# Side-chain recognition between a minibinder and a DUF4123 protein

The target is a DUF4123 domain-containing protein from Paracoccus.

Target sequence: MTRLEGLSPLDEQLGSFPKRAVIDLLEPLLFPPERPPSPEMPEGTPRAYAILDAAKLVNLSETLETSGLPHRCLFKGAAQETWGHVAPWLVALDQENRLTRRLFTQGEGPVGLWDLAPALYFTSTLGLHELWRHFRKFTRIEDEAGKWIYFRFWEAISIRMLYLSRDLPSAAAFFRPCPVLIAPVPREGACLIVSQSLSAPGMSPPPPALMETAP

Starting binder sequence: GRRRREFVKYGLAFVLQAFEKTASSGEEVLFELAEVILELIESFSDSSDELVIKIQGVVERMRETKGTDPEEFRRLVKQLVKLLRAYFRRLDEE

Folding the sequences together gives this model.
Amino acid sequence: MTRLEGLSPLDEQLGSFPKRAVIDLLEPLLFPPERPPSPEMPEGTPRAYAILDAAKLVNLSETLETSGLPHRCLFKGAAQETWGHVAPWLVALDQENRLTRRLFTQGEGPVGLWDLAPALYFTSTLGLHELWRHFRKFTRIEDEAGKWIYFRFWEAISIRMLYLSRDLPSAAAFFRPCPVLIAPVPREGACLIVSQSLSAPGMSPPPPALMETAP
Amino acid sequence: GRRRREFVKYGLAFVLQAFEKTASSGEEVLFELAEVILELIESFSDSSDELVIKIQGVVERMRETKGTDPEEFRRLVKQLVKLLRAYFRRLDEE
Repeated sequence: MTRLEGLSPLDEQLGSFPKRAVIDLLEPLLFPPERPPSPEMPEGTPRAYAILDAAKLVNLSETLETSGLPHRCLFKGAAQETWGHVAPWLVALDQENRLTRRLFTQGEGPVGLWDLAPALYFTSTLGLHELWRHFRKFTRIEDEAGKWIYFRFWEAISIRMLYLSRDLPSAAAFFRPCPVLIAPVPREGACLIVSQSLSAPGMSPPPPALMETAP
Repeated sequence: GRRRREFVKYGLAFVLQAFEKTASSGEEVLFELAEVILELIESFSDSSDELVIKIQGVVERMRETKGTDPEEFRRLVKQLVKLLRAYFRRLDEE
């Protein structure tokens, strides 16, 4: 796990020490040039995705609908109807999309979203449906009394805890579909970056240890 | 408020489970987990909280014994788990 520091949003040039623009550093990681399949990457170039936190973004479901980006709420059925407005949403990113640009832009109100820390970013060669099934496994954890607690896995502190616990098969399974995963820490001008190989032997189904199915 | 309390509770539940299942892990990993959960607790709690002060003391002792006293370090991990459970129960009762 790597920590990038000295990041600034797209519209900020401040201070006596130059800050690096967040988009210039993250764009090559999320949107690498297309490459043909290779032994290291047999499924081709991974695509960019995000988990967006509707609790931090006013009217996220409407914004996603008008954006034209493929998306899906991690809650389903009655839970989605009741809690979709504060739920995590999986989104396939497009480099040129206006919503994508807003995510990396500093600014107050609806224009710039970077400072809200609304997103976990990652790449994957899996499609939206497979990633949706994957991340749904991690929305809850069980406490010592057997009570289920909502687990906000997309937050930077959660990513740090998962990474530190990666000797556990269930925590390792969280990262397995994501060759690159980026957890922003805007308050510190930083990102946490987790990288791994997709073609590594021993890529196996996630164990059930850290989560149960959502309703 | 209540959302911050639930956030701290899920962090505690995760780390307690991780400590139980990674007890054989290296001292650096266990210490880093201890630092992460202490950071979360400090962001929520009053700096004069007696239980938080005890947790801070144990984490500092873990820093001092890491790499130099493996037996004491492992004893401190067990002590930390006990304090974290007490903290979790107190949050649950509020």

All complexes described here are models, and the binding outcomes drawn from them are predictions rather than measurements.

## Candidate 1: G11Q

Relative to the reference, which is the best design so far and here the starting binder, G11Q is predicted to strongly disfavor complex formation. Gly11, in the binder's first helix, only grazes target Met161. With glutamine there, the model finds no reliable binding arrangement. Glycine lets a helix approach a surface closely, so the added side chain may lack room.

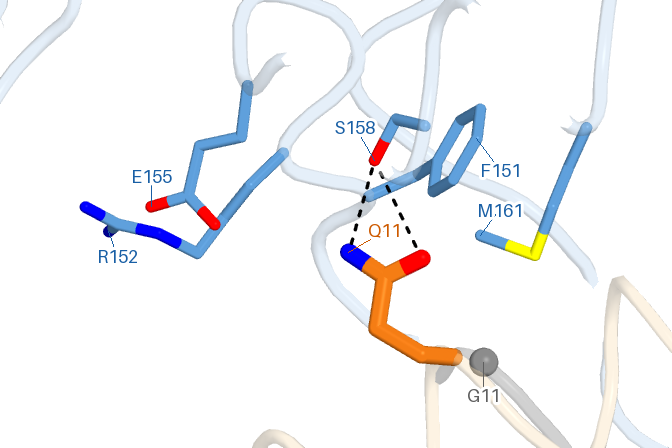
G11Q near target Phe151, Arg152, Glu155, Ser158 and Met161, with the old side chain in gray, the new one in orange and target residues in blue. Here and below, any dashes link polar atoms that lie close in one sampled model; the description keeps to bonds found in a majority of the models.

## Candidate 2: F14D

F14D gives a much worse binder in the model. Phe14, also in helix 1, nestles among target Phe151, Met161, Leu162 and Ser165, whereas the aspartate variant cannot be placed with confidence. The likely cost is twofold: the ring no longer covers this largely hydrophobic patch, and a carboxylate would have to shed water to enter it.

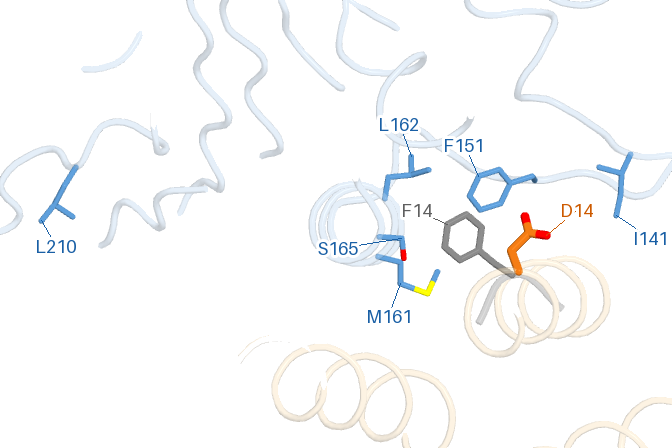
F14D with target Ile141, Phe151, Met161, Leu162, Ser165 and Leu210.

## Candidate 3: R3F

With R3F, interaction with the target is expected to be heavily disfavored. Arg3, at the start of helix 1, brushes target Ala55, and the phenylalanine instead brushes target Val86. Such marginal contacts do not explain so large a loss.

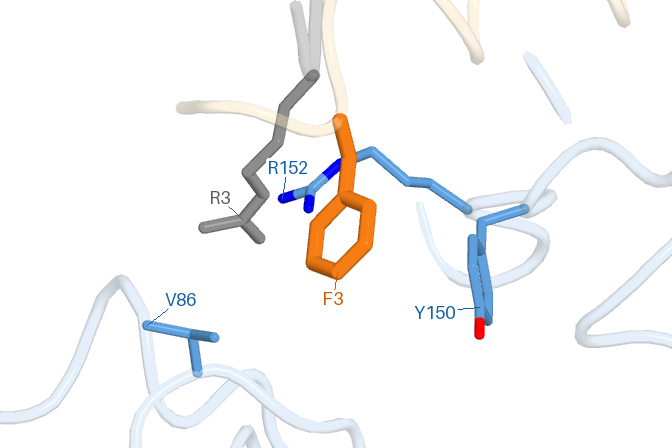
R3F with target Val86, Tyr150 and Arg152, the old binder superimposed on the new pose.

## Candidate 4: E32V

Predicted binding by the E32V variant falls far behind that of the reference. Glu32, in helix 2 of the binder, lies against target Leu164. Valine might seem a natural partner for leucine, yet no dependable complex emerges. It is short and branches at the β-carbon, close to the backbone, which may both limit its reach and unsettle the helix.

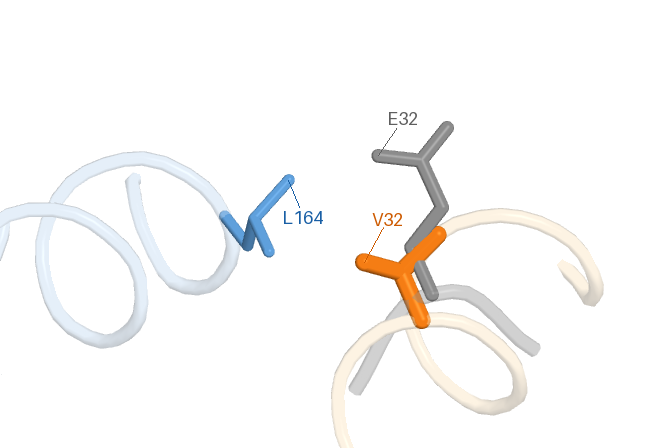
E32V beside target Leu164.

## Candidate 5: E32I

The calculations indicate that E32I sharply disfavors complex formation. In place of the contact between binder Glu32 and target Leu164, there is again no trustworthy pose. Isoleucine is larger than valine but shares its β-branch, which suggests that shape is the difficulty.

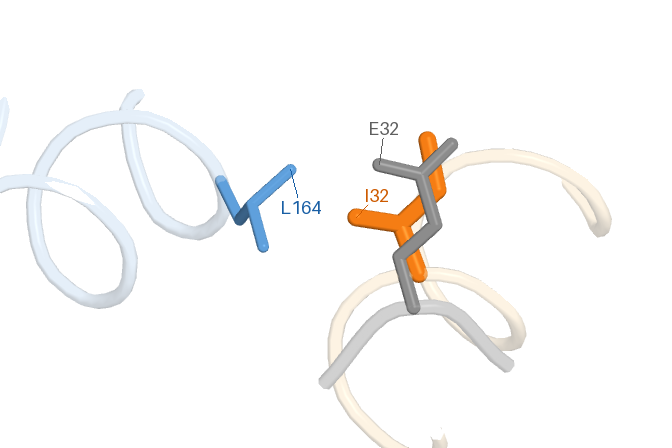
E32I beside target Leu164.

## Candidate 6: L16V

Compared with the reference, L16V seems in the model to disfavor complex formation. Both leucine and valine at this helix 1 position only skim target Glu144. Elsewhere, binder Tyr10 gains contact with target Ile149, binder Ser25 hydrogen-bonds to target Asp167, and binder Lys9 loses its proximity to the similarly charged target Lys147. These shifts look helpful and leave the decline unexplained. Leucine may matter more to the binder's own helix or packing.

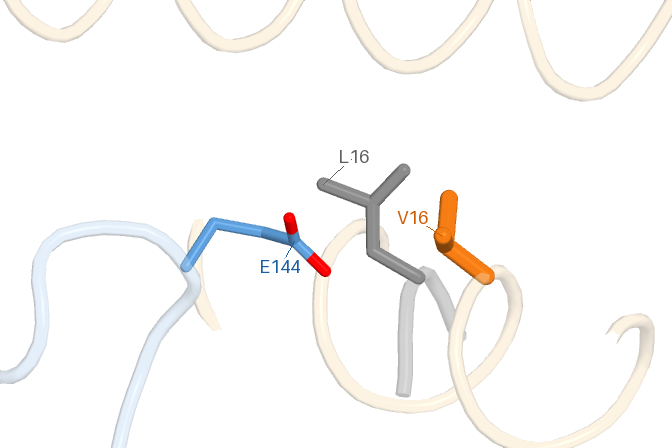
L16V near target Glu144.

## Candidate 7: F14W

F14W yields a weaker predicted binder. Tryptophan keeps the contacts of binder Phe14 with target Met161, Leu162 and Ser165, reaches Ala171 and adds a hydrogen bond to Ser165, but gives up Phe151. Binder Tyr10 also picks up target Ile149, and binder Lys9 parts from target Lys147. Taken with the aspartate result, this suggests a site that needs a hydrophobic ring and fits phenylalanine better than a larger one.

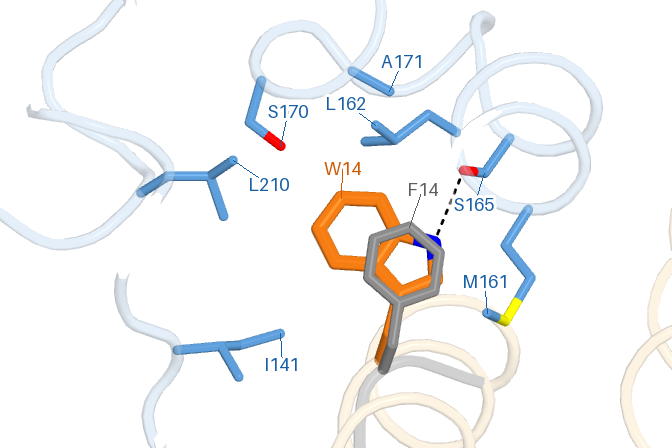
F14W with target Ile141, Met161, Leu162, Ser165, Ser170, Ala171 and Leu210.

## Candidate 8: Y10F

Under Y10F, interaction with the target is expected to be disfavored. Tyr10, in helix 1, rests against target Phe151 and Arg152 and hydrogen-bonds to Ser158 and the backbone of Arg152. Phenylalanine loses that bonding and settles among target Ile141, Ile149, Phe151 and Met161. The hydroxyl probably anchors the ring at the polar edge of the patch, and extra hydrophobic contact does not appear to replace it.

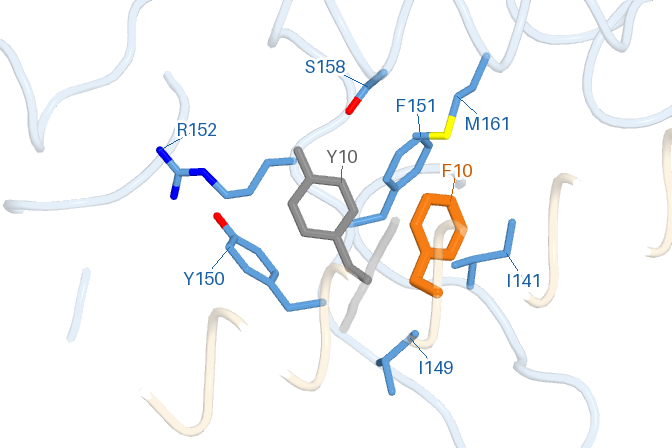
Y10F with target Ile141, Ile149, Tyr150, Phe151, Arg152, Ser158 and Met161.

## Candidate 9: K21Y

Modeled binding by the K21Y variant resembles that of the reference. Lys21, late in helix 1, leans on target Leu168, while tyrosine spreads across Asp167, Leu168 and Pro169. Binder Ser25 also gains a hydrogen bond to target Asp167, and binder Val36 meets target Leu164. The broader footprint brings no clear benefit, perhaps because this loop lies at the rim of the interface. Lysine stays.

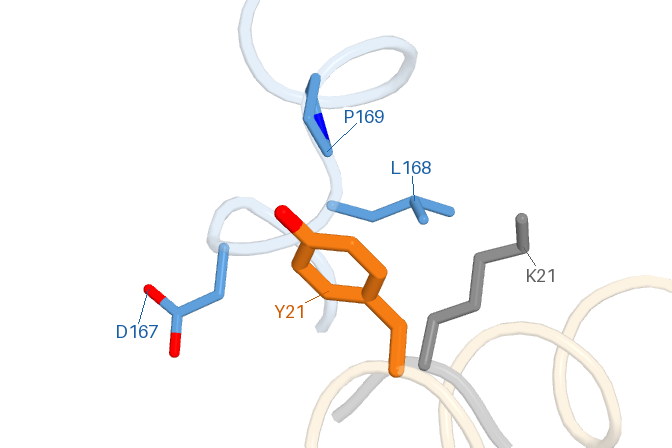
K21Y against target Asp167, Leu168 and Pro169.

## Candidate 10: R85L

According to the calculations, R85L greatly disfavors complex formation. Arg85, in the binder's fourth helix, lies along target Glu144 and forms a salt bridge with it. Leucine cannot pair with that charge, and the model no longer settles on a credible complex. The salt bridge plausibly helps hold helix 4 against this acidic loop.

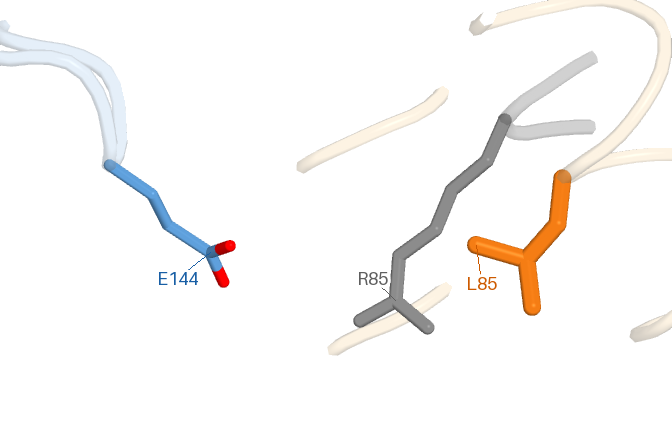
R85L near target Glu144.

## Candidate 11: E32Q

Relative to the reference, still the starting binder, E32Q is predicted to strongly favor complex formation. Glutamine touches target Leu164 just as glutamate does. Elsewhere, binder Tyr10 gains target Met161, binder Phe7 loses target Ile157, and binder Glu20 comes near the similarly charged target Glu144.

These shifts hardly account for the size of the gain. A reasonable inference is that a neutral side chain is easier to lay against leucine than a charged one, provided it avoids the β-branch of valine and isoleucine. The E32Q design becomes the reference.

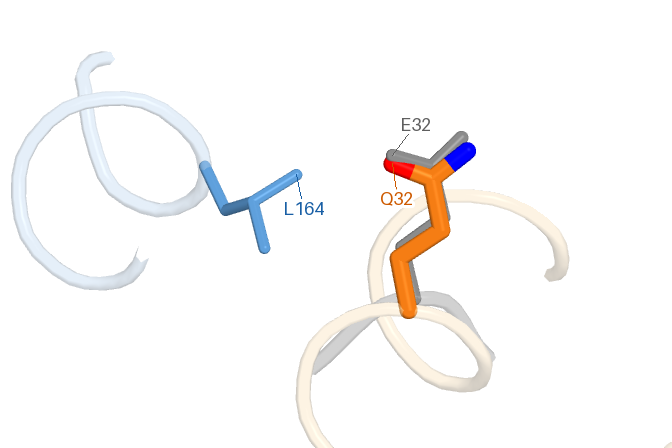
E32Q beside target Leu164.

## Candidate 12: T22M

T22M makes a better binder by prediction. Thr22, at the end of helix 1, contacts only target Leu168, whereas methionine extends over Ser165, Asp167 and Leu168. Binder Arg3 also ceases to sit near the positively charged target Arg152. A long, flexible, nonpolar side chain probably covers this junction of helix and loop better than a short, polar one. The reference now carries both E32Q and T22M.

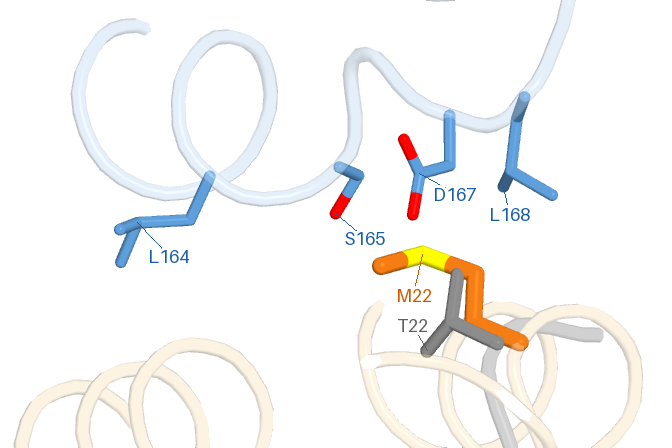
T22M with target Leu164, Ser165, Asp167 and Leu168.

## Candidate 13: G11Q

With G11Q, now made in the updated reference, interaction with the target is expected to be disfavored. This time a complex can be modeled. Where glycine grazes target Met161, glutamine presses against it and hydrogen-bonds to Ser158. Binder Phe7 also regains target Ile157.

The neighboring binder Tyr10, however, loses target Phe151 and its hydrogen bonds to Ser158 and the Arg152 backbone, turning to Ile149 and Tyr150 instead. Glutamine apparently crowds the tyrosine out, which fits the loss predicted for this change in both backgrounds.

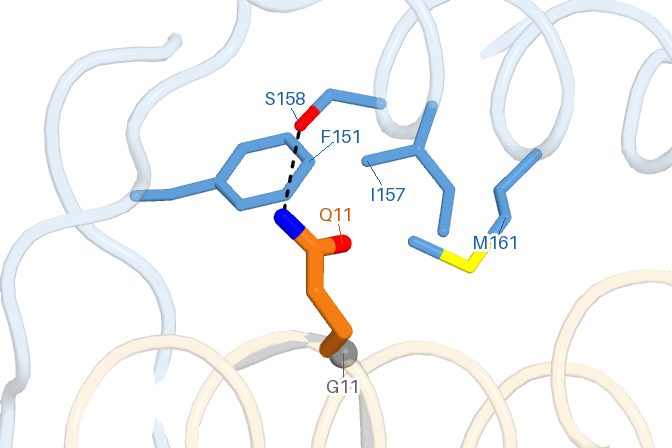
G11Q with target Phe151, Ile157, Ser158 and Met161.

## Candidate 14: Q32L

Predicted binding by the Q32L variant is comparable to that of the reference. Leucine preserves the contact with target Leu164, while binder Arg3 returns to the vicinity of target Arg152. The amide thus seems dispensable. Leucine and glutamine are both uncharged, comfortable in helices and unbranched at the β-carbon, a combination that glutamate, valine and isoleucine lack. Glutamine is retained.

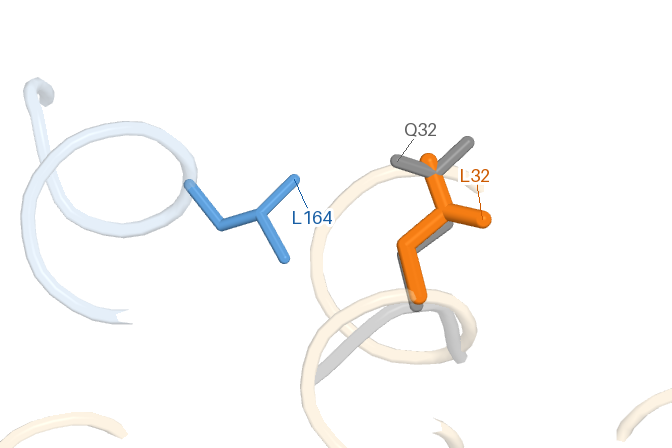
Q32L beside target Leu164.

## Candidate 15: M22Q

The calculations indicate that M22Q disfavors complex formation. Glutamine keeps methionine's contacts with target Ser165 and Leu168 but not with Asp167, and binder Ser25 loses its hydrogen bond to that aspartate. Since glutamine is nearly as long as methionine, reach alone seems insufficient. Methionine's advantage over both threonine and glutamine likely owes something to its nonpolar character.

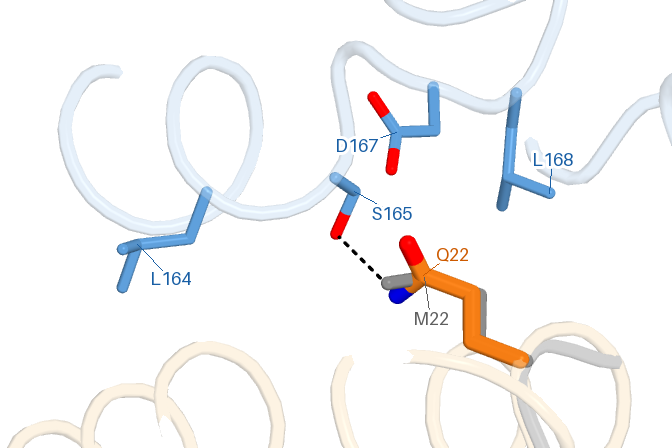
M22Q with target Leu164, Ser165, Asp167 and Leu168, the old binder superimposed on the new pose.

## Candidate 16: F88Y

Against the reference, F88Y seems to leave modeled complex formation essentially unaffected. Phe88, in helix 4, sits on target Asp143 and Ile149. Tyrosine keeps this packing and adds a hydrogen bond to Asp143. Such a bond may merely replace one that each partner would make with water. The change is not adopted.

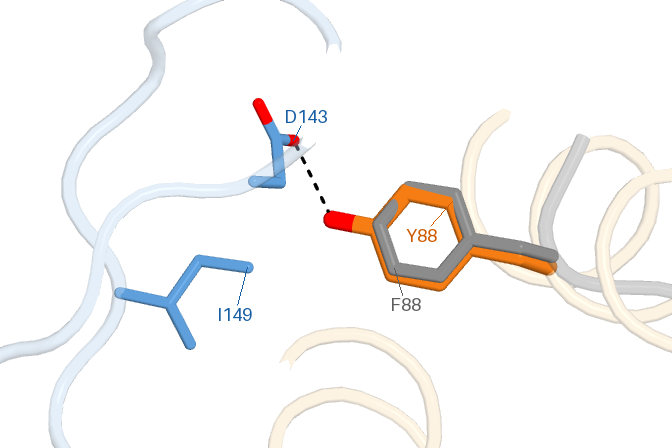
F88Y against target Asp143 and Ile149.

## Candidate 17: L16F

F16 in place of leucine, the change L16F, gives a poorer predicted binder. Phenylalanine makes fuller contact with target Glu144, which binder Phe88 now also touches, and binder Phe14 gains target Ile141. Binder Val15 loses target Met161, while binder Lys9 and Glu20 separate from their like-charged target neighbors, Lys147 and Glu144. This mixed picture offers no clear cause. With both a smaller and a larger residue faring worse, leucine may be the size that best seats helix 1.

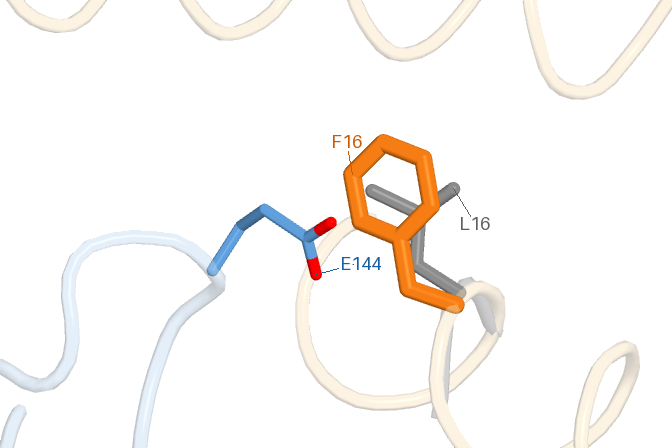
L16F near target Glu144.

## Candidate 18: F88Q

Under F88Q, interaction with the target is expected to be about the same. Glutamine gives up the ring's packing against target Asp143 and Ile149 and makes only a glancing contact with Glu144. Binder Arg85 also stops packing against target Glu144, and binder Phe14 gains target Ile141. Among like charges, binder Arg3 approaches target Arg152 as binder Lys9 leaves target Lys147. Because neither adding a hydroxyl nor removing the ring matters much, position 88 appears to contribute little. Phenylalanine remains.

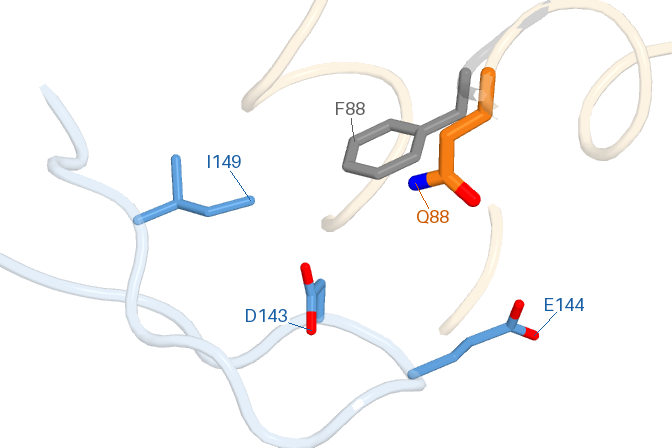
F88Q with target Asp143, Glu144 and Ile149.

## The resulting design

The best design carries E32Q and T22M. Its interface is modeled with confidence, and its predicted binding is far better than that of the starting binder.

Final binder sequence: GRRRREFVKYGLAFVLQAFEKMASSGEEVLFQLAEVILELIESFSDSSDELVIKIQGVVERMRETKGTDPEEFRRLVKQLVKLLRAYFRRLDEE

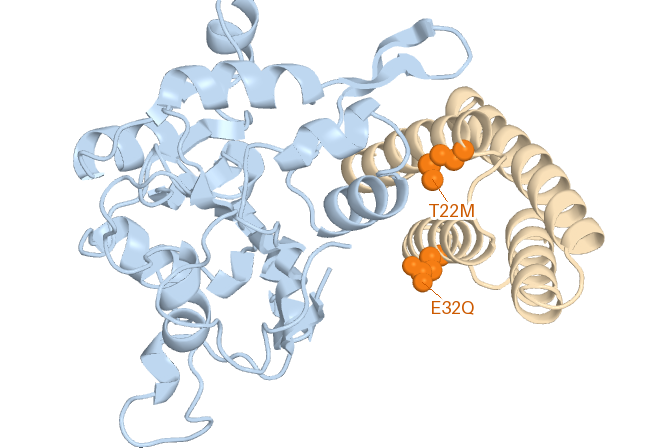
The whole final complex, with the target in pale blue, the binder in pale orange and the side chains changed by T22M and E32Q as orange spheres.

## What this target asks of a binder

The predictions favor an interface centered on the binder's first helix. Phenylalanine at 14 fills the target patch formed by Phe151, Met161 and Leu162, and tyrosine at 10 hydrogen-bonds to target Ser158 and the Arg152 backbone. Glycine at 11 appears to leave the tyrosine room. Farther along, methionine at 22 covers target Ser165, Asp167 and Leu168.

On helix 2, the models prefer an uncharged residue without a β-branch, glutamine or leucine, at position 32 opposite target Leu164. On helix 4, they favor keeping Arg85 paired with target Glu144. Binder Val36 against target Ile157 and the salt bridge from binder Glu39 to target Arg160 also belong to the interface, but their importance is untested.

The predictions argue against a negative charge or a larger ring at 14, loss of the hydroxyl at 10, added bulk at 11, threonine or glutamine at 22, and glutamate, valine or isoleucine at 32. They also favor retaining Arg3 and Leu16, despite their slight contact with the target. Positions 21 and 88 tolerate the substitutions tried, but extra contacts there bring no predicted gain.